Changing a minibinder against single-stranded DNA-binding protein

Target, single-stranded DNA-binding protein: MAGETIITVVGNLTADPELRFTQNGLPVASFTIASTPRSFDRTAQEWKDGDALFLRASCWREFAEHVAGSLTKGMRVIATGRLRQRAYQDREGVQRTAIELEVDEIGPSLRYATAQVTRAARTDGQQRPAASAPVEEQWATSEPPAGEWAGGFGDDTPF

Starting binder: SEEFEKLAKEYKDLMVEVIEKGLKDKFFSLVKNKSESQKIALYNAYDNAYDYYENGEPEQAKEIFEFAAKILFKEKDLEKFKDKLKEFLQ

The predicted pose of the binder on its target:
């Protein structure tokens, strides 16, 4: 679409996505991405204060169900979408604005983690075979894989 | 650390009370001496949490405050600020 503001955000989920349904039954997932780019002062060996950004994000329909079923609190994600400003009045009639990301694509960041991907079953009337799709084993995700540099040694594996 | 996690959880509950009592402006007077970057991040976290709270999602608001506490403060600073915030809310 012409004139839309498309951005890419990398950050961590502050909570599990919340899946809700509108009055018409349309799924929507809501979550917040905390973008904390490194502003590390090497001289002082510490974080710079106040460079975090909290961005509310949402996605719709079947995509929302995939997101809510896949992503959890604390996960580092890469999201791209359309930046929106929404005006509303609070309970006291005060005019307020919110900045939100309408997510077009999102995935787990693999900089510090590995992932298993399961193809989603088609839901347009062919759901019975979806029960036969295996759920991939998850490693113990509380520990990183055998060091991030060790993952580079597996570069000869099929992509 | 375990102490930092406890402090972050206490902070989030106090910040929800700030929202409930409509004390945004007074709260931000307490952070007046923080760097501009830290103040901007605190404002951004607050506005996002407030939006959740006003739309009936207070647990999401709490999660934002808990997360913000852990990335915007060092442990000893969080403890001091939490105590100051407690006193302010009395």
């Amino acid at each position: 679409m012409a004139g839309e503001t498309i951005i890419t955000v990398v950050g961590n989920l502050t909570a599990d996505p919340e899946l809700r349904f509108t009055q018409n039954g349309l799924p929507v997932a809501s979550f917040t991405i905390a973008s904390t780019p490194r502003s590390f002062d090497r001289t002082a060996q510490e974080w710079k204060d106040g460079d975090a950004l909290f961005l509310r994000a949402s996605c719709w329909r079947e995509f929302a169900e995939h997101v809510a079923g896949s992503l959890t609190k604390g996960m580092r994600v890469i999201a791209t979408g359309r930046l929106r400003q929404r005006a509303y009045q609070d309970r006291e009639g005060v005019q307020r604005t919110a900045i939100e990301l309408e997510v077009d694509e999102i995935g787990p960041s693999l900089r510090y983690a590995t992932a298993q991907v399961t193809r989603a079953a088609r839901t347009d009337g062919q759901q019975r075979p979806a029960a036969s799709a295996p759920v991939e084993e998850q490693w113990a995700t509380s520990e990183p894989p055998a060091g991030e540099w060790a993952g580079g040694f597996g570069d000869d594996t099929p992509f | 650390s375990e102490e930092f996690e406890k402090l972050a959880k206490e902070y989030k509950d106090l910040m929800v009370e700030v929202i409930e009592k409509g004390l945004k402006d007074k709260f931000f007077s307490l952070v007046k001496n923080k760097s501009e970057s830290q103040k901007i991040a605190l404002y951004n976290a607050y506005d996002n949490a407030y939006d959740y709270y006003e739309n009936g999602e207070p647990e999401q608001a709490k999660e934002i405050f808990e997360f913000a506490a852990k990335i915007l403060f060092k442990e000893k600073d969080l403890e001091k600020f939490k105590d100051k915030l407690k006193e302010f809310l009395q």

All structures and effects on binding here are computed estimates, untested by experiment.

1. Problem: Hypothetically, would changing D to S at position 25, N to E at 55 and E to R at 57 make the starting binder worse or better at binding? Solution: Far better, by prediction, and this candidate becomes the incumbent, the design that subsequent changes build on. In helix 3, E55 forms salt bridges with target R56 and R86, which the asparagine only grazed. Loop residue 57 gives up bridges to target R20 and R56 but now pairs with target E18 and hydrogen-bonds to S30. Position 25 makes no steady contact. The rearranged charges probably help, though no change is tested alone.

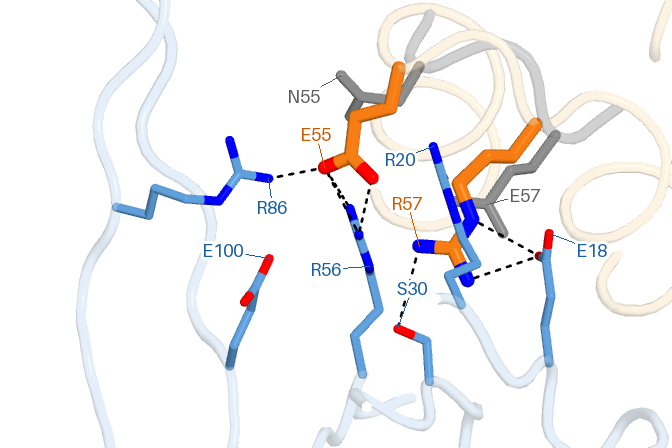
E to R at 57 and N to E at 55 near target E18, R20, R56 and R86, with old side chains gray, new ones orange and target residues blue. Here and below, any dashes link polar atoms that lie close in one sampled model; the text counts only contacts that most of the models share.

2. Problem: Does changing K to R at position 74 weaken or strengthen the predicted association? Solution: It does neither, and the incumbent stays. This loop lysine has no steady target contact, and arginine, equally positive, only brushes target E46.

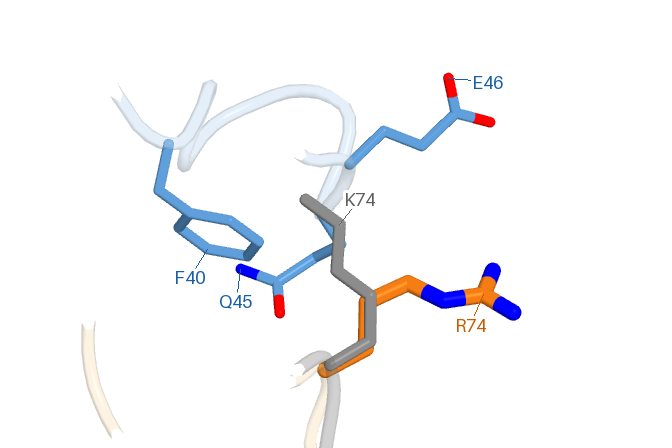
K to R at 74 near target E46, with the old binder overlaid on the new pose.

3. Problem: Will A to K at position 45, Y to R at 52, E to L at 54 and K to Y at 70 let the binder engage more strongly? Solution: No, far less strongly, by prediction. No reliable pose emerges. In the incumbent, Y52 hydrogen-bonds to target T32 and the F31 backbone, while E54 pairs with target R91. Leucine cannot form that salt bridge, and added positive charge may suit this arginine-rich surface poorly.

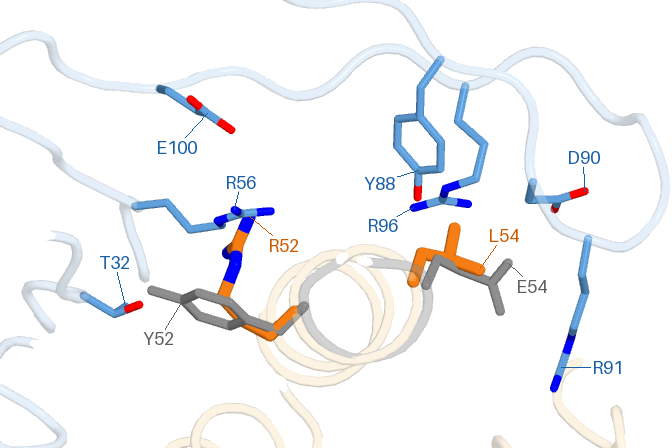
E to L at 54 and Y to R at 52, overlaid on the earlier pose near target T32, R56 and R91.

4. Problem: Would A to Q at position 45 make modeled binding worse or better? Solution: Far worse. Both residues pack against target F54 from helix 3, but with glutamine, binder F67 loses that ring and binder E66 loses its bridge to target K73. The site seems to have little room beyond a methyl group.

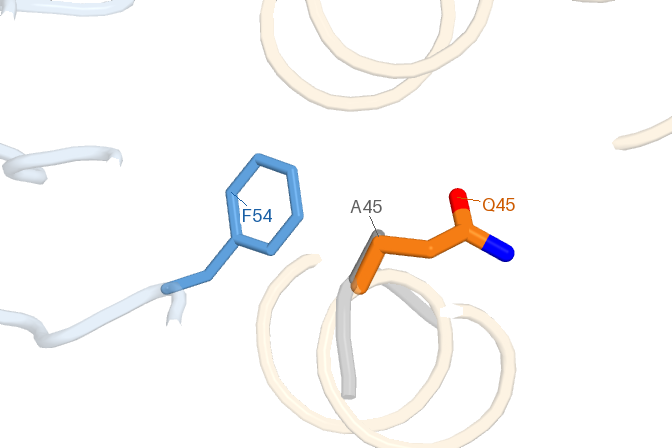
A to Q at 45 beside target F54.

5. Problem: Do E to D at position 20, R to Q at 57, F to M at 67 and L to V at 72 weaken or strengthen the association? Solution: Neither is predicted, so the incumbent stays. Q57 forfeits the bridge to target E18. In helix 4, M67 keeps target T14 and F54 but loses N12 and A34. Positions 20 and 72 have little contact. New packing by binder I64 and I71 may compensate.

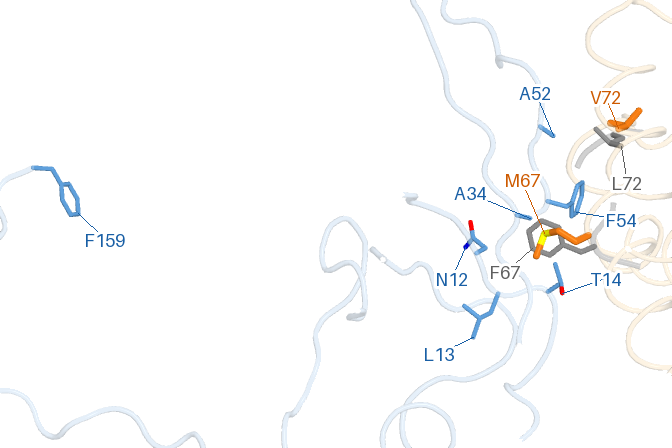
F to M at 67 and L to V at 72 near target T14, A52 and F54.

6. Problem: Will K to E at position 9, S to E at 29, E to N at 55 and I to F at 71 tighten predicted binding? Solution: No, it is far weaker. Positions 9 and 29 make no steady contact. F71 packs more extensively, against target T36, D49, D51 and A52, but N55 loses both arginine bridges, and binder D47 and D51 release target R96. The lost charge pairs plausibly outweigh the packing.

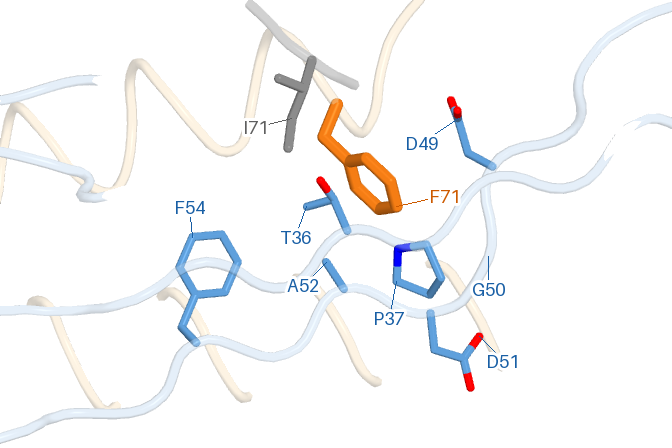
I to F at 71 near target T36, D49, D51 and A52.

7. Problem: Would I to T at position 40, Y to I at 50, E to R at 66 and K to L at 70 make binding worse or better? Solution: Worse, in the model. T40 loses the packing on target D51. I50 lacks the tyrosine's hydroxyl for bonding to target D90 and barely reaches R96. R66 gains a hydrogen bond to the target T14 backbone but faces K73 with like charge, replacing a salt bridge. Any of these losses could contribute.

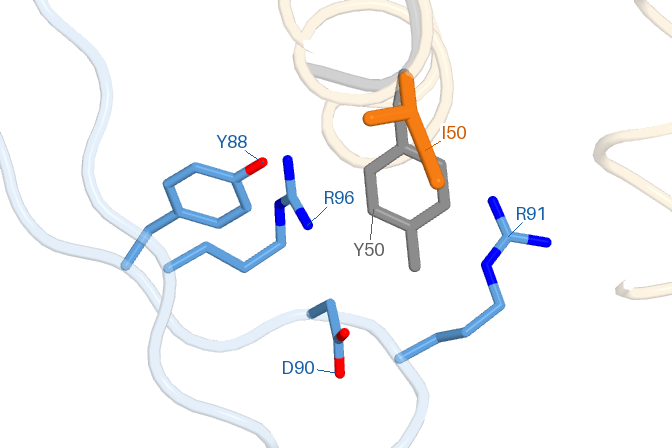
Y to I at 50 near target D90 and R96.

8. Problem: Do E to G at position 55, Q to I at 60 and I to F at 64 weaken or strengthen the expected association? Solution: They weaken it greatly, leaving no dependable pose. Glycine cannot bridge to target R56 and R86, and phenylalanine may crowd the spot where I64 rests on target T32 and F54.

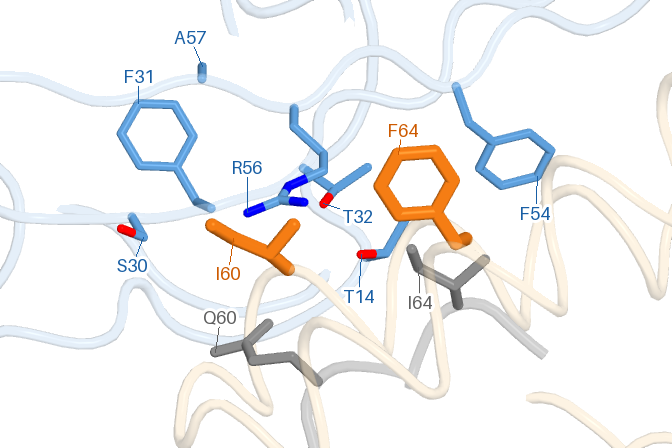
I to F at 64 and Q to I at 60, overlaid on the earlier pose near target S30, T32 and F54.

9. Problem: Will I to V at position 40, N to Q at 44 and Y to M at 50 give stronger engagement? Solution: No, far weaker engagement is predicted, and the binder shifts. Q44 still touches target F54 but loses the hydrogen bond to its backbone, perhaps by being too long. V40 and M50 lose their predecessors' contacts with target D51, D90 and R96.

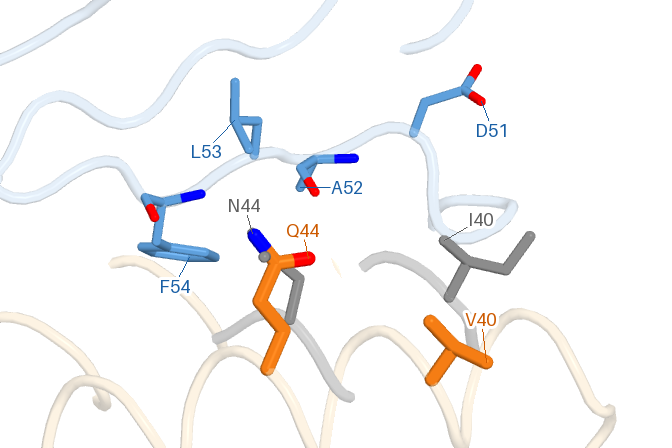
N to Q at 44 and I to V at 40 near target D51 and F54.

10. Problem: Would Y to H at position 52, Y to F at 53, E to D at 55 and F to M at 67 worsen or improve predicted binding? Solution: Worsen it. H52 keeps the hydrogen bond to target T32 but loses the one to the F31 backbone. The shorter D55 bridges to target R56 but not R86, and M67 retains only target T14. Position 53 grazes target R91 either way. Several losses may add up.

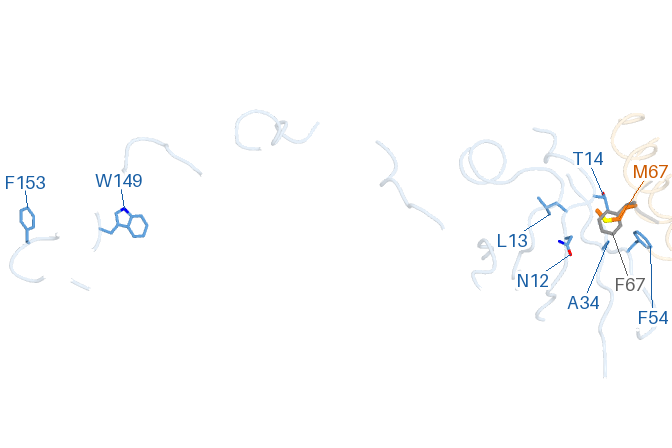
F to M at 67 near target N12, T14, A34 and F54.

11. Problem: Do N to Q at position 48, Y to F at 53, Q to E at 60 and I to Y at 64 weaken or strengthen the association? Solution: A large weakening is predicted, with no trustworthy pose. Binder N48 and I64 both lie against target F54, so enlarging them may crowd it.

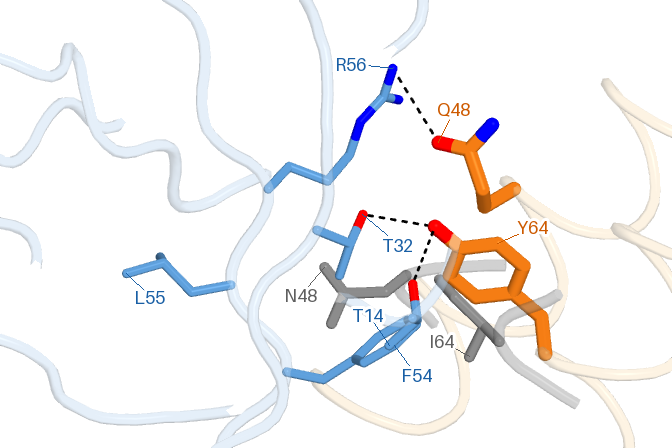
I to Y at 64 and N to Q at 48 near target T32, F54 and R56.

12. Problem: Will F to V at position 67 let the binder engage more strongly? Solution: No, about as strongly in the model, so the incumbent stays. Valine loses target N12 and A34, keeps T14 and F54, and adds F159. An aromatic ring seems dispensable here.

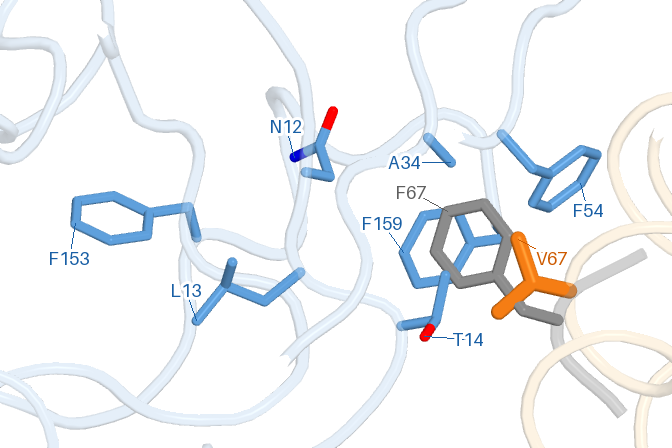
F to V at 67 near target T14, F54 and F159.

13. Problem: Would N to S at position 48 make binding worse or better? Solution: Better, by prediction, and this candidate becomes the incumbent. Serine still packs on target F54 but loses the backbone hydrogen bond and the contact with target R56. Binder N44 moves its hydrogen bond from target F54 to A52. These contacts do not clearly explain the gain, though a smaller residue may seat helix 3 more comfortably.

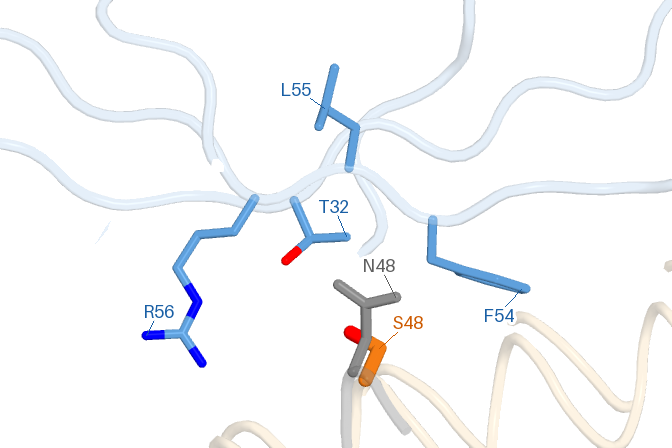
N to S at 48 near target F54 and R56.

14. Problem: Do I to N at position 40, A to G at 41, N to S at 44 and Q to M at 60 weaken or strengthen the predicted association? Solution: They strengthen it, and all carry into the new incumbent. N40 adds a hydrogen bond to target D51, which isoleucine's side chain cannot offer. S44 and the existing S48 both bond to the target F54 backbone. M60 packs on target E18 and S30, where glutamine had little contact. Position 41 barely touches the target either way. No single change can take the credit.

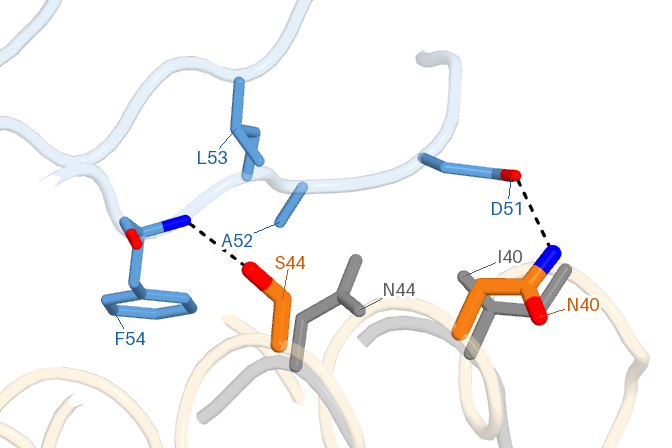
N to S at 44 and I to N at 40 near target D51 and F54.

15. Problem: Will A to V at position 45, Y to M at 52, E to D at 55 and R to K at 57 strengthen engagement? Solution: No, it is expected to be far weaker. D55 keeps both salt bridges, but M52 loses the hydrogen bonds to target F31 and T32. K57 loses target E18 and S30 while remaining near positive R20 and R56. V45 still meets target F54, possibly too tightly.

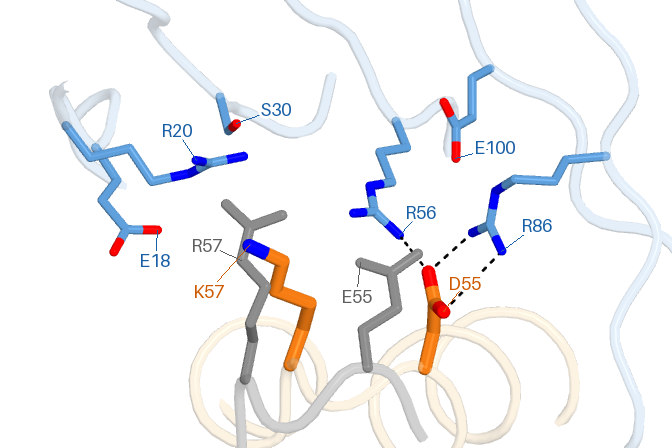
R to K at 57 and E to D at 55 near target E18, R56 and R86.

16. Problem: Would I to E at position 19, D to W at 51, E to K at 54 and R to W at 57 make modeled binding worse or better? Solution: Far worse, with no credible pose. The changes remove the charges that pair binder D51 with target R56 and R96, E54 with target R91, and R57 with target E18, which likely undermines the fit.

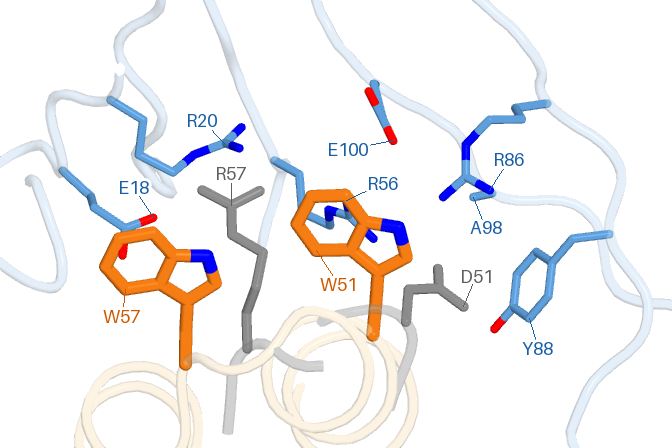
D to W at 51 and R to W at 57, overlaid on the earlier pose near target E18, R56 and Y88.

The best design is candidate 14, which includes the changes from candidates 1 and 13 and is predicted to bind far better than the start: SEEFEKLAKEYKDLMVEVIEKGLKSKFFSLVKNKSESQKNGLYSAYDSAYDYYEEGRPEMAKEIFEFAAKILFKEKDLEKFKDKLKEFLQ

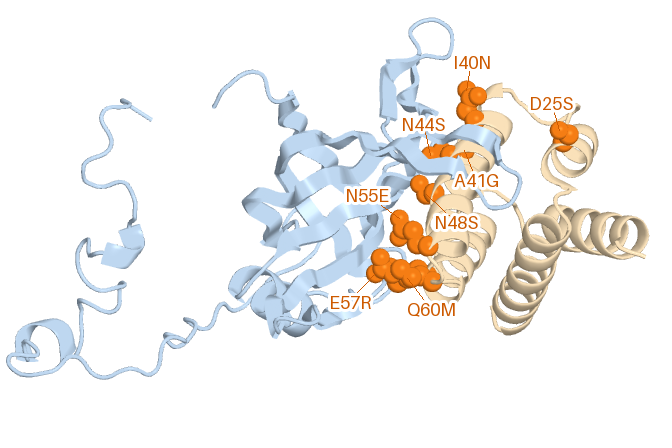
The final complex, with the target pale blue, the binder pale orange and changed side chains as orange spheres.

The predictions favor small residues on helix 3 facing target F54: alanine at 45 and serines at 44 and 48 that bond to its backbone. Hydrophobic I64, A68 and I71 on helix 4 pack against the same residue, while position 67 accepts phenylalanine or valine. Acids at binder positions 47, 51, 54 and 55 meet target R56, R86, R91 and R96, and tyrosines at 50 and 52 supply hydrogen bonds. Binder N40, R57 and M60 add contacts, though their individual value is unresolved. The models argue against enlarging position 45 and, less directly, against bulk at 44, 48 and 64 or removing those acids and tyrosines.